Q: The target is a HEAT repeat domain-containing protein from the Cyanobacteriota/Melainabacteria group, possibly a single domain of it: MSDYQSSFQSITDLIQGTAQSLKSKFDSFTFKLLVNGLKHEDYEAVVTSIEQLAKEKNPMAIPPLFFVYKAHPIVKAREKAWKAIEIIGDKAEVEKLTEGKETEDAVKALIQHYGNFKRN

The starting design is a 69-residue minibinder: EEYSLREKVEHIERIIEKLVSGKNRPQVRRLVRRVRKIAAQGDGDEEALEKVLEAFDKFMEILEEAEEQ

Computed backbone of the complex, before any changes:
Amino acid sequence: MSDYQSSFQSITDLIQGTAQSLKSKFDSFTFKLLVNGLKHEDYEAVVTSIEQLAKEKNPMAIPPLFFVYKAHPIVKAREKAWKAIEIIGDKAEVEKLTEGKETEDAVKALIQHYGNFKRN
Amino acid sequence: EEYSLREKVEHIERIIEKLVSGKNRPQVRRLVRRVRKIAAQGDGDEEALEKVLEAFDKFMEILEEAEEQ
């Protein structure tokens, strides 16, 4: 098991907790399923999850996708995660929120910004 | 713009098929067939939606148990 999977697990509760702000239980299930797929050992499952998160266009996916971008051991998975962020949201804002931060701190900042997106 | 319950279920079924390990495929396939039948009978029906969500909760439990082993 790589450091990636252990590191993803350390932030999992924070990421999965944001699913409760989604309006429907169907959307919450979809989000939890796809985020769980991002930590999968099989590269194809990770890519499937990335591509589907981009299609859903849910900004709450930006924090876990950013973690994939920074931490996944396979270069193509990191590239696909960044492209998914570009499809979903504002690349410049993600860069600003994460500038100068270590990966876990950057993800926490993104969670604070995107994780309660529809509240207030 | 909103997809039907059947379309949402089919969408998630494709994702599930790619994410499920071989150990759980028979259990997952049986659950998926049950969910598909419920969705086909009750498109737009709140009772059918609840049954689909219950089946998905059971599916997540199966996946998490398999990953722990």
């Amino acid at each position: 098991m790589s450091d990636y999977q252990s590191s993803f697990q350390s932030i999992t509760d924070l990421i999965q907790g944001t699913a409760q702000s989604l309006k429907s239980k169907f959307d919450s299930f979809t989000f939890k399923l796809l985020v769980n797929g991002l930590k999968h050992e099989d590269y194809e499952a990770v890519v499937t999850s990335i591509e589907q998160l981009a299609k859903e266009k849910n900004p709450m996916a930006i924090p876990p996708l950013f973690f994939v971008y920074k931490a996944h051991p396979i270069v193509k998975a990191r590239e696909k995660a960044w492209k998914a962020i570009e499809i979903i949201g504002d690349k410049a804002e993600v860069e600003k929120l994460t500038e100068g931060k270590e990966t876990e701190d950057a993800v926490k900042a993104l969670i604070q910004h995107y994780g309660n997106f529809k509240r207030n | 713009e909103e997809y039907s319950l059947r379309e949402k279920v089919e969408h998630i079924e494709r994702i599930i098929e790619k994410l499920v390990s071989g150990k759980n495929r028979p259990q997952v396939r049986r659950l998926v067939r049950r969910v598909r039948k419920i969705a086909a009978q009750g498109d737009g029906d709140e009772e059918a939606l609840e049954k689909v969500l219950e089946a998905f909760d059971k599916f997540m439990e199966i996946l998490e148990e398999a990953e722990e082993q």

How does it sit on the target?

A: The prediction cannot place it reliably. All structures and outcomes here are computed, so each verdict reflects a modelled interface rather than an experiment.

Q: What happens with the binder mutations V28->A/V35->A/M60->L?

A: The modelled interface improves, making this the current lead. The binder now has a defined position, with L60 on helix 3 resting against target F29, K32, L33 and N36. Both alanines, on helix 2, lack lasting target contacts. Leucine plausibly suits this partly hydrophobic patch, though its effect is not isolated.

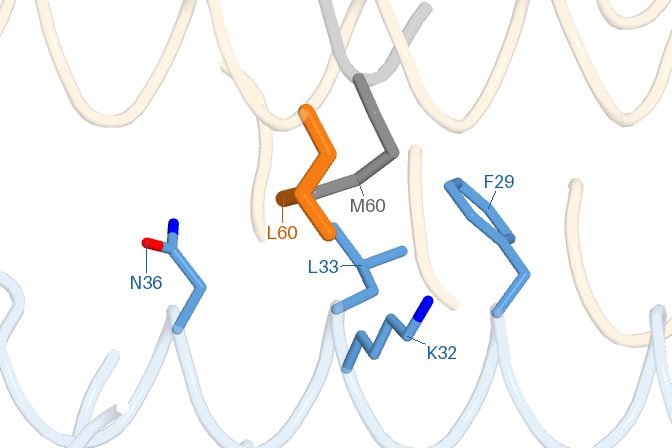
M60->L beside target F29, K32, L33 and N36, with the old side chain gray, the new one orange and target residues blue. The close-ups each come from a single predicted structure, whose polar contacts are dashed; the text goes by what most predictions agree on, which may be fewer bonds.

Q: And adding V20->A/E64->I?

A: That is predicted to bind worse, so the lead stands. Binder position 20 loses a faint contact with target L33, although binder L19 gains packing there. Binder E64 grazes target N36 and K39, while isoleucine reaches only N36. Such marginal contacts leave the cause unclear.

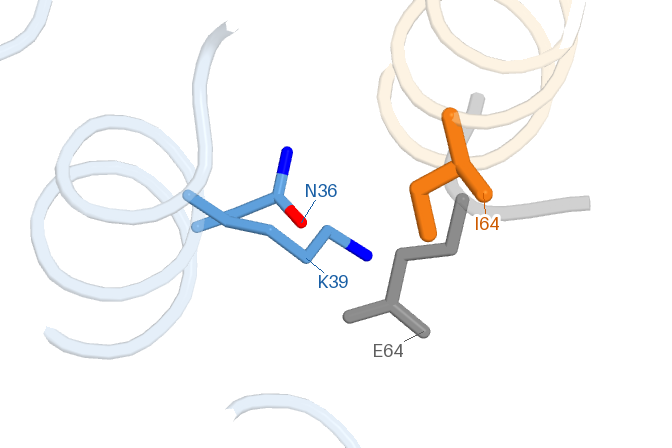
E64->I with target N36 and K39.

Q: What about H11->R/I12->E/I16->L/E46->Y?

A: The calculation strongly disfavors it, and the binder has no reliable placement. In the lead, helix 1 hydrogen-bonds to target E56 through H11, meets target F26 and F29 through I12, and brushes target L33 through I16. Binder E46 lies against target L22. Putting a charge against two aromatic rings at position 12 is a likely problem.

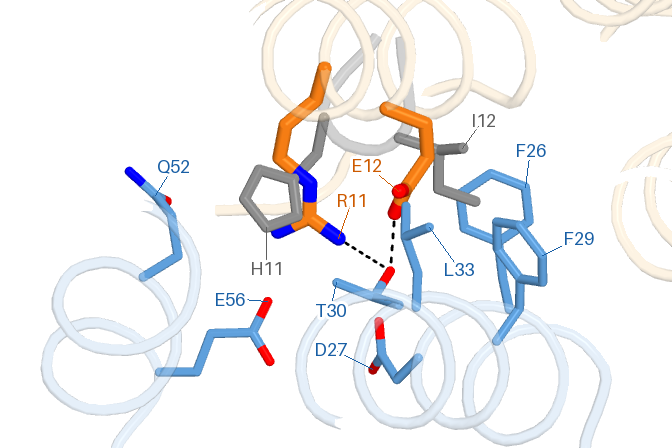
I12->E/H11->R with target F26, D27, F29, T30, L33, Q52 and E56.

Q: How does Y3->L/H11->Q/I15->L/S21->T fare?

A: It outperforms in silico and becomes the current lead. Binder Q11 keeps the hydrogen bond to target E56, and L3 still grazes target K23. Where I15 meets target L33, L34 and Q52, leucine keeps only L34. Binder T21 now brushes target H40, which also gains a backbone hydrogen bond with binder L19. On helix 3, E50 picks up target L22 and F56 picks up target F26, while L60 leaves target L33. This suggests the binder settles differently as a whole.

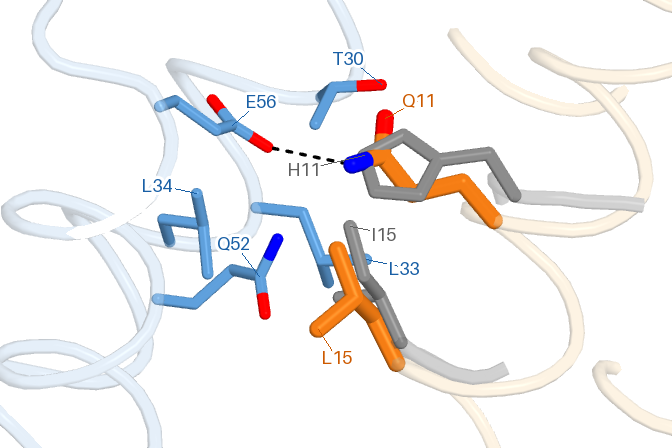
I15->L/H11->Q with target T30, L33, L34, Q52 and E56.

Q: What does I12->V/L60->R/E64->L do to that lead?

A: It is predicted to weaken binding greatly and is dropped. The shorter V12 keeps target F26 but loses F29, and R60 keeps target F29 but loses K32. Binder L64 fits against target N36, but binder E67 loses its hydrogen bond there, and binder L5 leaves target L22 and F26. Poorer hydrophobic cover around the target's phenylalanines may be responsible.

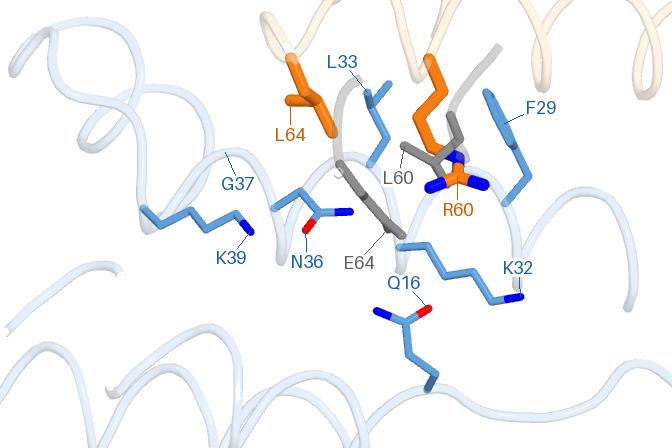
L60->R/E64->L with target residues including F29, K32, L33, N36 and K39.

Q: And L5->Q/F56->I?

A: The modelled interface deteriorates sharply, leaving no dependable binding position. In the lead, L5 on helix 1 covers target L22, K23 and F26, and F56 on helix 3 meets target F26 and F29. A polar amide and a smaller, nonaromatic side chain probably fit this greasy patch poorly.

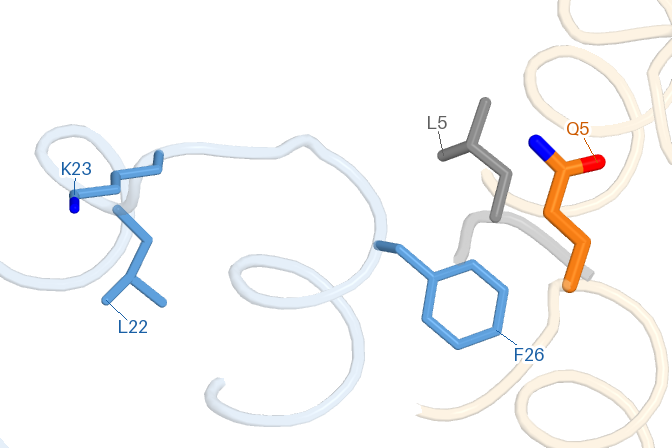
L5->Q with target L22, K23 and F26.

Q: What comes of E2->N/V20->A/L63->V?

A: This design underperforms in silico. Binder L63 sits against target N36, which the shorter valine hardly reaches. Binder position 2 loses a light touch on target K23, and position 20 has no stable contact either way. The lost reach on helix 3 is one plausible cause.

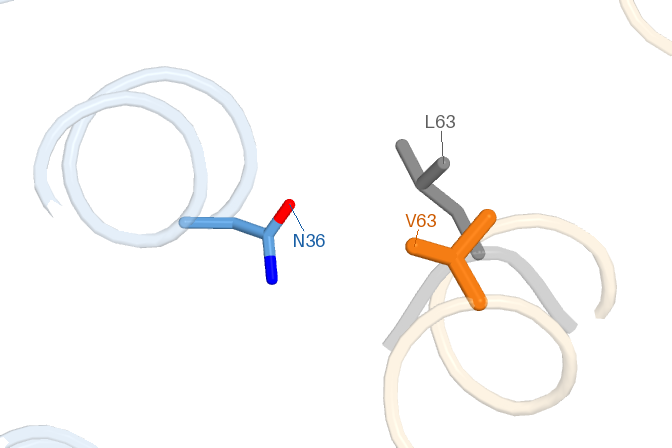
L63->V with target N36.

Q: How about V9->A/L31->A/G44->N/E68->A?

A: It is predicted to bind far worse. Binder V9 leans on target F26, a contact alanine loses here. Binder positions 31 and 44 stay off the target, and position 68 trades a glancing contact with target Q9 for one with M1. Trimming V9 may cost packing, while trimming L31 might disturb the binder's own fold.

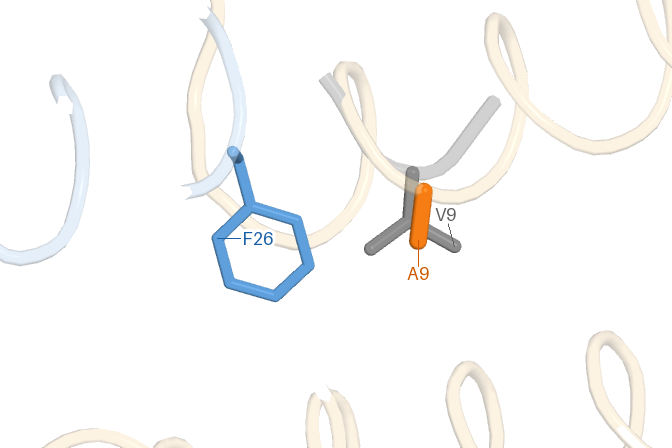
V9->A with target F26.

Q: What about V9->A/I16->R/E46->N/E64->D?

A: This is heavily disfavored by the calculation, which can no longer place the binder. The lead's V9 and E46 rest on target F26 and L22 respectively, its I16 skims target L33, and its E64 skims target N36 and K39. Shorter side chains and a new charge near a leucine could both hurt.

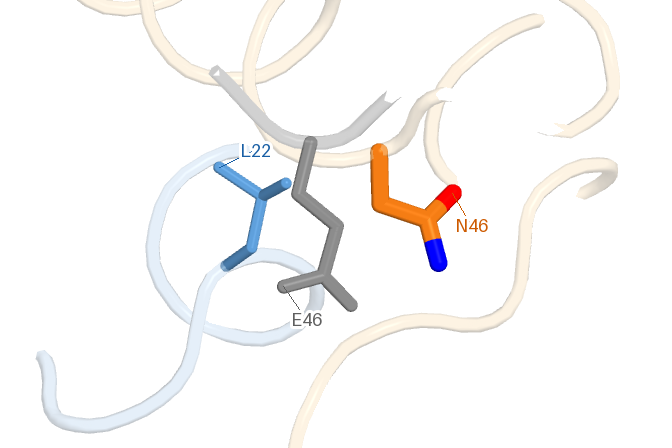
E46->N with target L22, the variant laid onto the earlier design's pose.

Q: And G44->D/E68->A?

A: Predicted binding is essentially unchanged, so the lead is kept. Binder loop position 44 has no lasting contact before or after, and position 68 gives up only a faint one with target Q9. Both appear tolerant, which points toward V9->A or L31->A in the earlier design that also changes these sites.

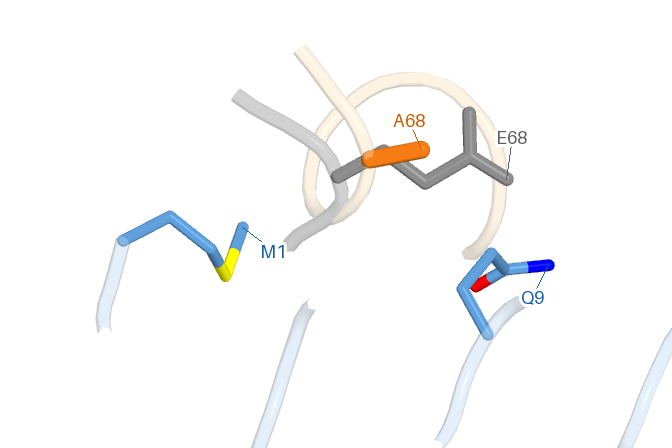
E68->A with target M1 and Q9.

Q: What does K8->I/I16->A/E50->K give?

A: Much weaker predicted binding, with no settled position. In the lead, K8 lies along target K23 and F26 and forms a salt bridge with target D27. Binder E50 meets target L22 and pairs with target K25. Isoleucine cannot form the first bridge, and lysine could turn the second into repulsion. Alanine also shortens binder position 16 near target L33.

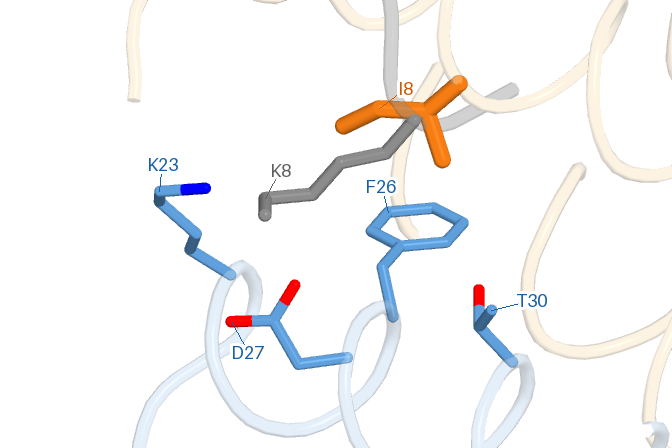
K8->I with target K23, F26, D27 and T30.

Q: How does L15->F/L19->G turn out?

A: It underperforms badly in silico, and its placement becomes uncertain. The lead's L15 contacts target L34, while its L19 nestles among target L33, A45 and T48 and makes a backbone hydrogen bond with target H40. Glycine removes that side chain and tends to loosen helices, and phenylalanine may be too bulky at position 15.

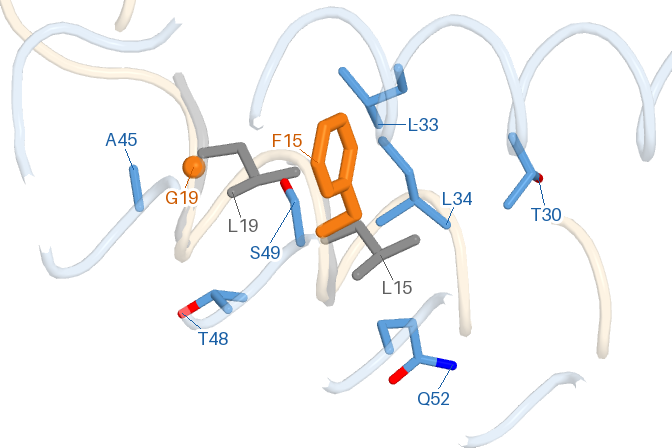
L15->F/L19->G laid onto the earlier design's pose, with target residues including L33, L34, A45 and T48.

Q: What about A39->L/D43->P?

A: The calculation favors it, and it becomes the current lead. Neither position holds a target contact before or after, so contacts do not explain the gain. Leucine on helix 2 or proline in the following loop might steady the binder itself.

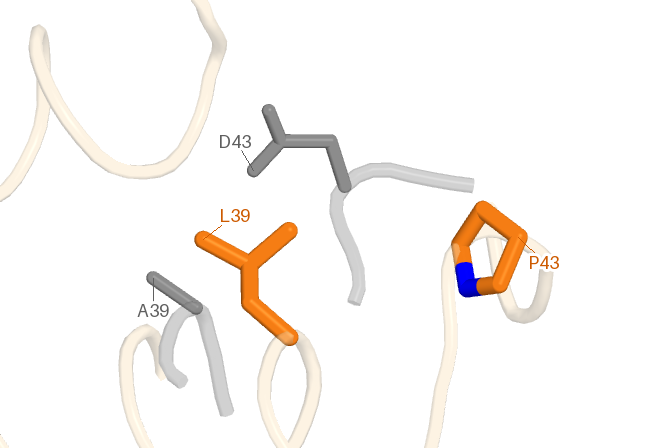
A39->L/D43->P, with no target residue close enough to draw.

Q: And E1->N/D57->E on top of that?

A: It is predicted to bind better and takes over as lead. Binder position 1 stays off the target, while position 57 on helix 3 shifts a light contact from target K32 to F29. Elsewhere, binder K8 gains a salt bridge with target E56, I16 settles against target F29, and T21 hydrogen-bonds to target H40. In exchange, binder L5 leaves target F26, K8 leaves target K23, and Q11 loses its bond to target E56. The benefit may come from this rearrangement.

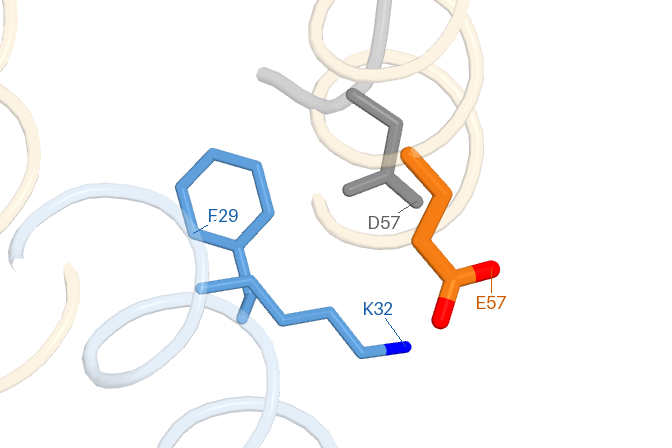
D57->E with target F29 and K32.

Q: What happens with V9->A/K18->R?

A: The modelled interface deteriorates, so neither is kept. Binder A9 still reaches target F26 this time, and R18 retains lysine's packing against target T48 while adding a hydrogen bond. The contacts do not account for the loss, and an extra hydrogen bond evidently guarantees no gain.

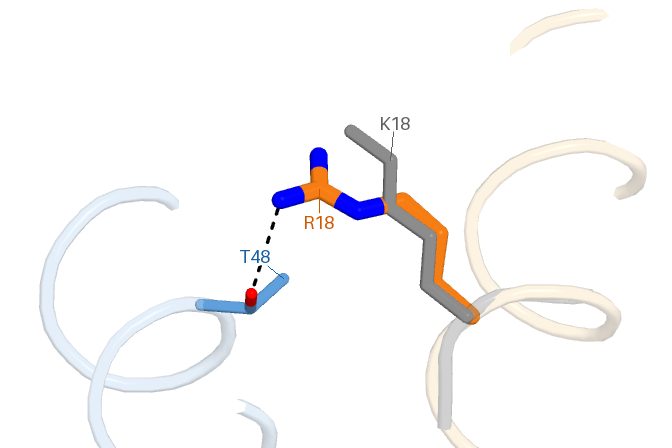
K18->R with target T48, the old binder laid onto the new pose.

Q: How about E2->N/I62->A/E64->L?

A: This is predicted to strengthen binding, giving a new lead. Binder E64 has no stable contact by now, whereas leucine lies against target N36. Binder position 2 loses its brush with target K23, and position 62 stays off the target. Binder E46 gains packing with target L22, while L49 loses packing with target F26. L64 may help, but both it and N2 also appear in disfavored designs, so the accompanying mutations seem to matter.

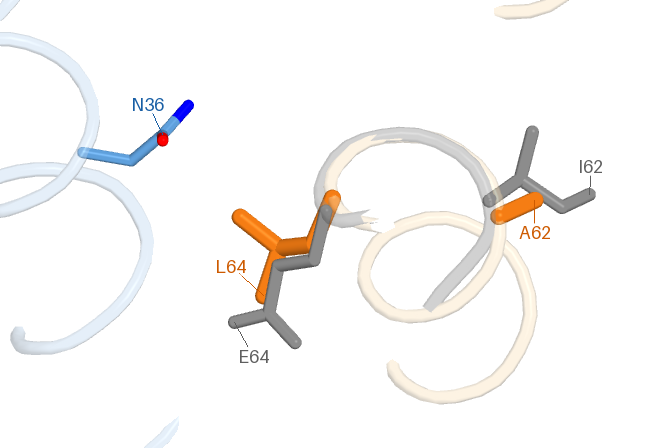
E64->L/I62->A with target N36, the old binder laid onto the new pose.

Q: What does L19->M/L49->N/E67->M do?

A: It is predicted to bind much worse. Binder position 19 exchanges target L33 and A45 for G37 and S49, keeping T48 but losing the backbone bond with H40. Binder M67 reaches target L33 at the cost of glutamate's hydrogen bond to target N36 and salt bridge with K39. Binder position 49 loses faint contacts with target L22 and F26. Helix 1 regains some older contacts but loses K8's bridge to target E56 and packing with target Q52 and F29. The new hydrophobic contacts apparently cannot make up for these losses.

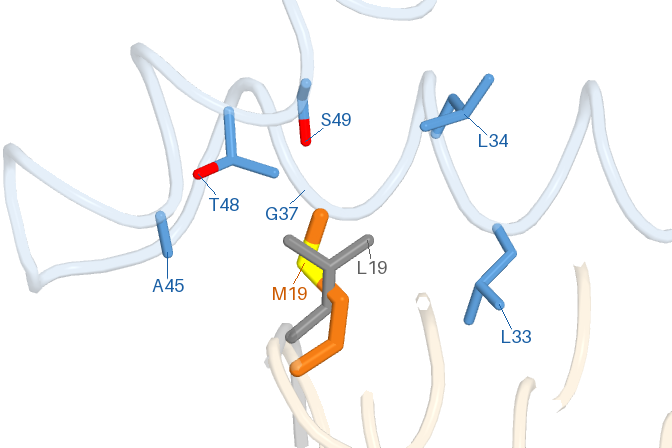
L19->M with target L33, L34, G37, A45, T48 and S49.

Q: And T21->D/E67->K?

A: The calculation disfavors it. Binder D21 loses threonine's hydrogen bond and packing with target H40. Binder K67 only grazes that histidine, giving up glutamate's bonds to target N36 and K39, perhaps because the lysines repel. Helix 1 undergoes the same contact exchange as in the previous design.

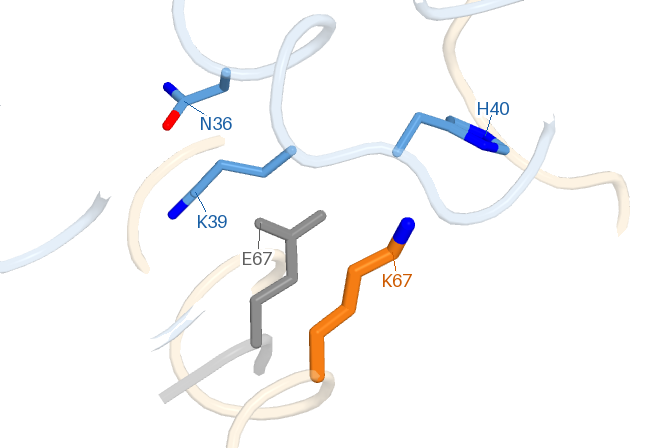
E67->K with target N36, K39 and H40.

Q: Which design comes out best overall?

A: The lead formed by adding E2->N/I62->A/E64->L. It also carries V28->A/V35->A/M60->L, Y3->L/H11->Q/I15->L/S21->T, A39->L/D43->P and E1->N/D57->E. It is predicted to bind far better than the start, with a confidently modelled interface.

Its sequence is: NNLSLREKVEQIERLIEKLVTGKNRPQARRLVRRARKILAQGPGDEEALEKVLEAFEKFLEALLEAEEQ

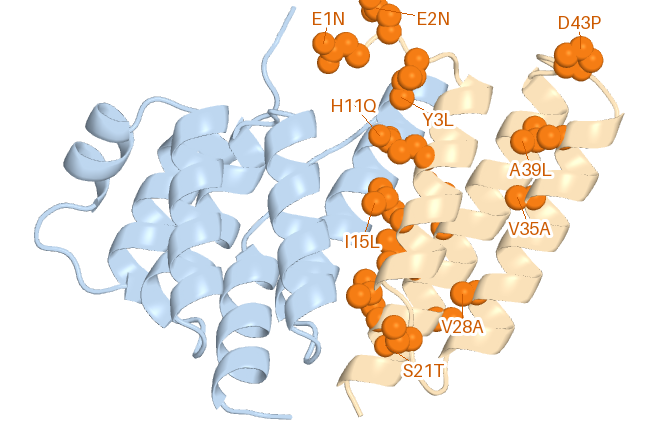
The whole final complex, with the target pale blue, the binder pale orange and side chains that differ from the start as orange spheres.

Q: What does this target want from a binder?

A: The predictions favor a hydrophobic face built from helices 1 and 3. Binder V9, I12, I16, L53, F56 and L60 surround target F26 and F29. Leucines extend that face, with L5 on target L22, L15 on target L34, L19 among target L33, A45 and T48, and L64 on target N36.

Around it, they favor matched polar groups: lysine at binder position 8 for target D27 and E56, threonine at 21 for target H40, and glutamate at 67 for target N36 and K39.

They disfavor designs that put charged or polar residues at binder positions 5, 12, 16 or 60, shrink 9, 12, 19 or 56, or remove or reverse the charges at 8 and 67. Since every mutation comes with others, these preferences are inferences from combinations.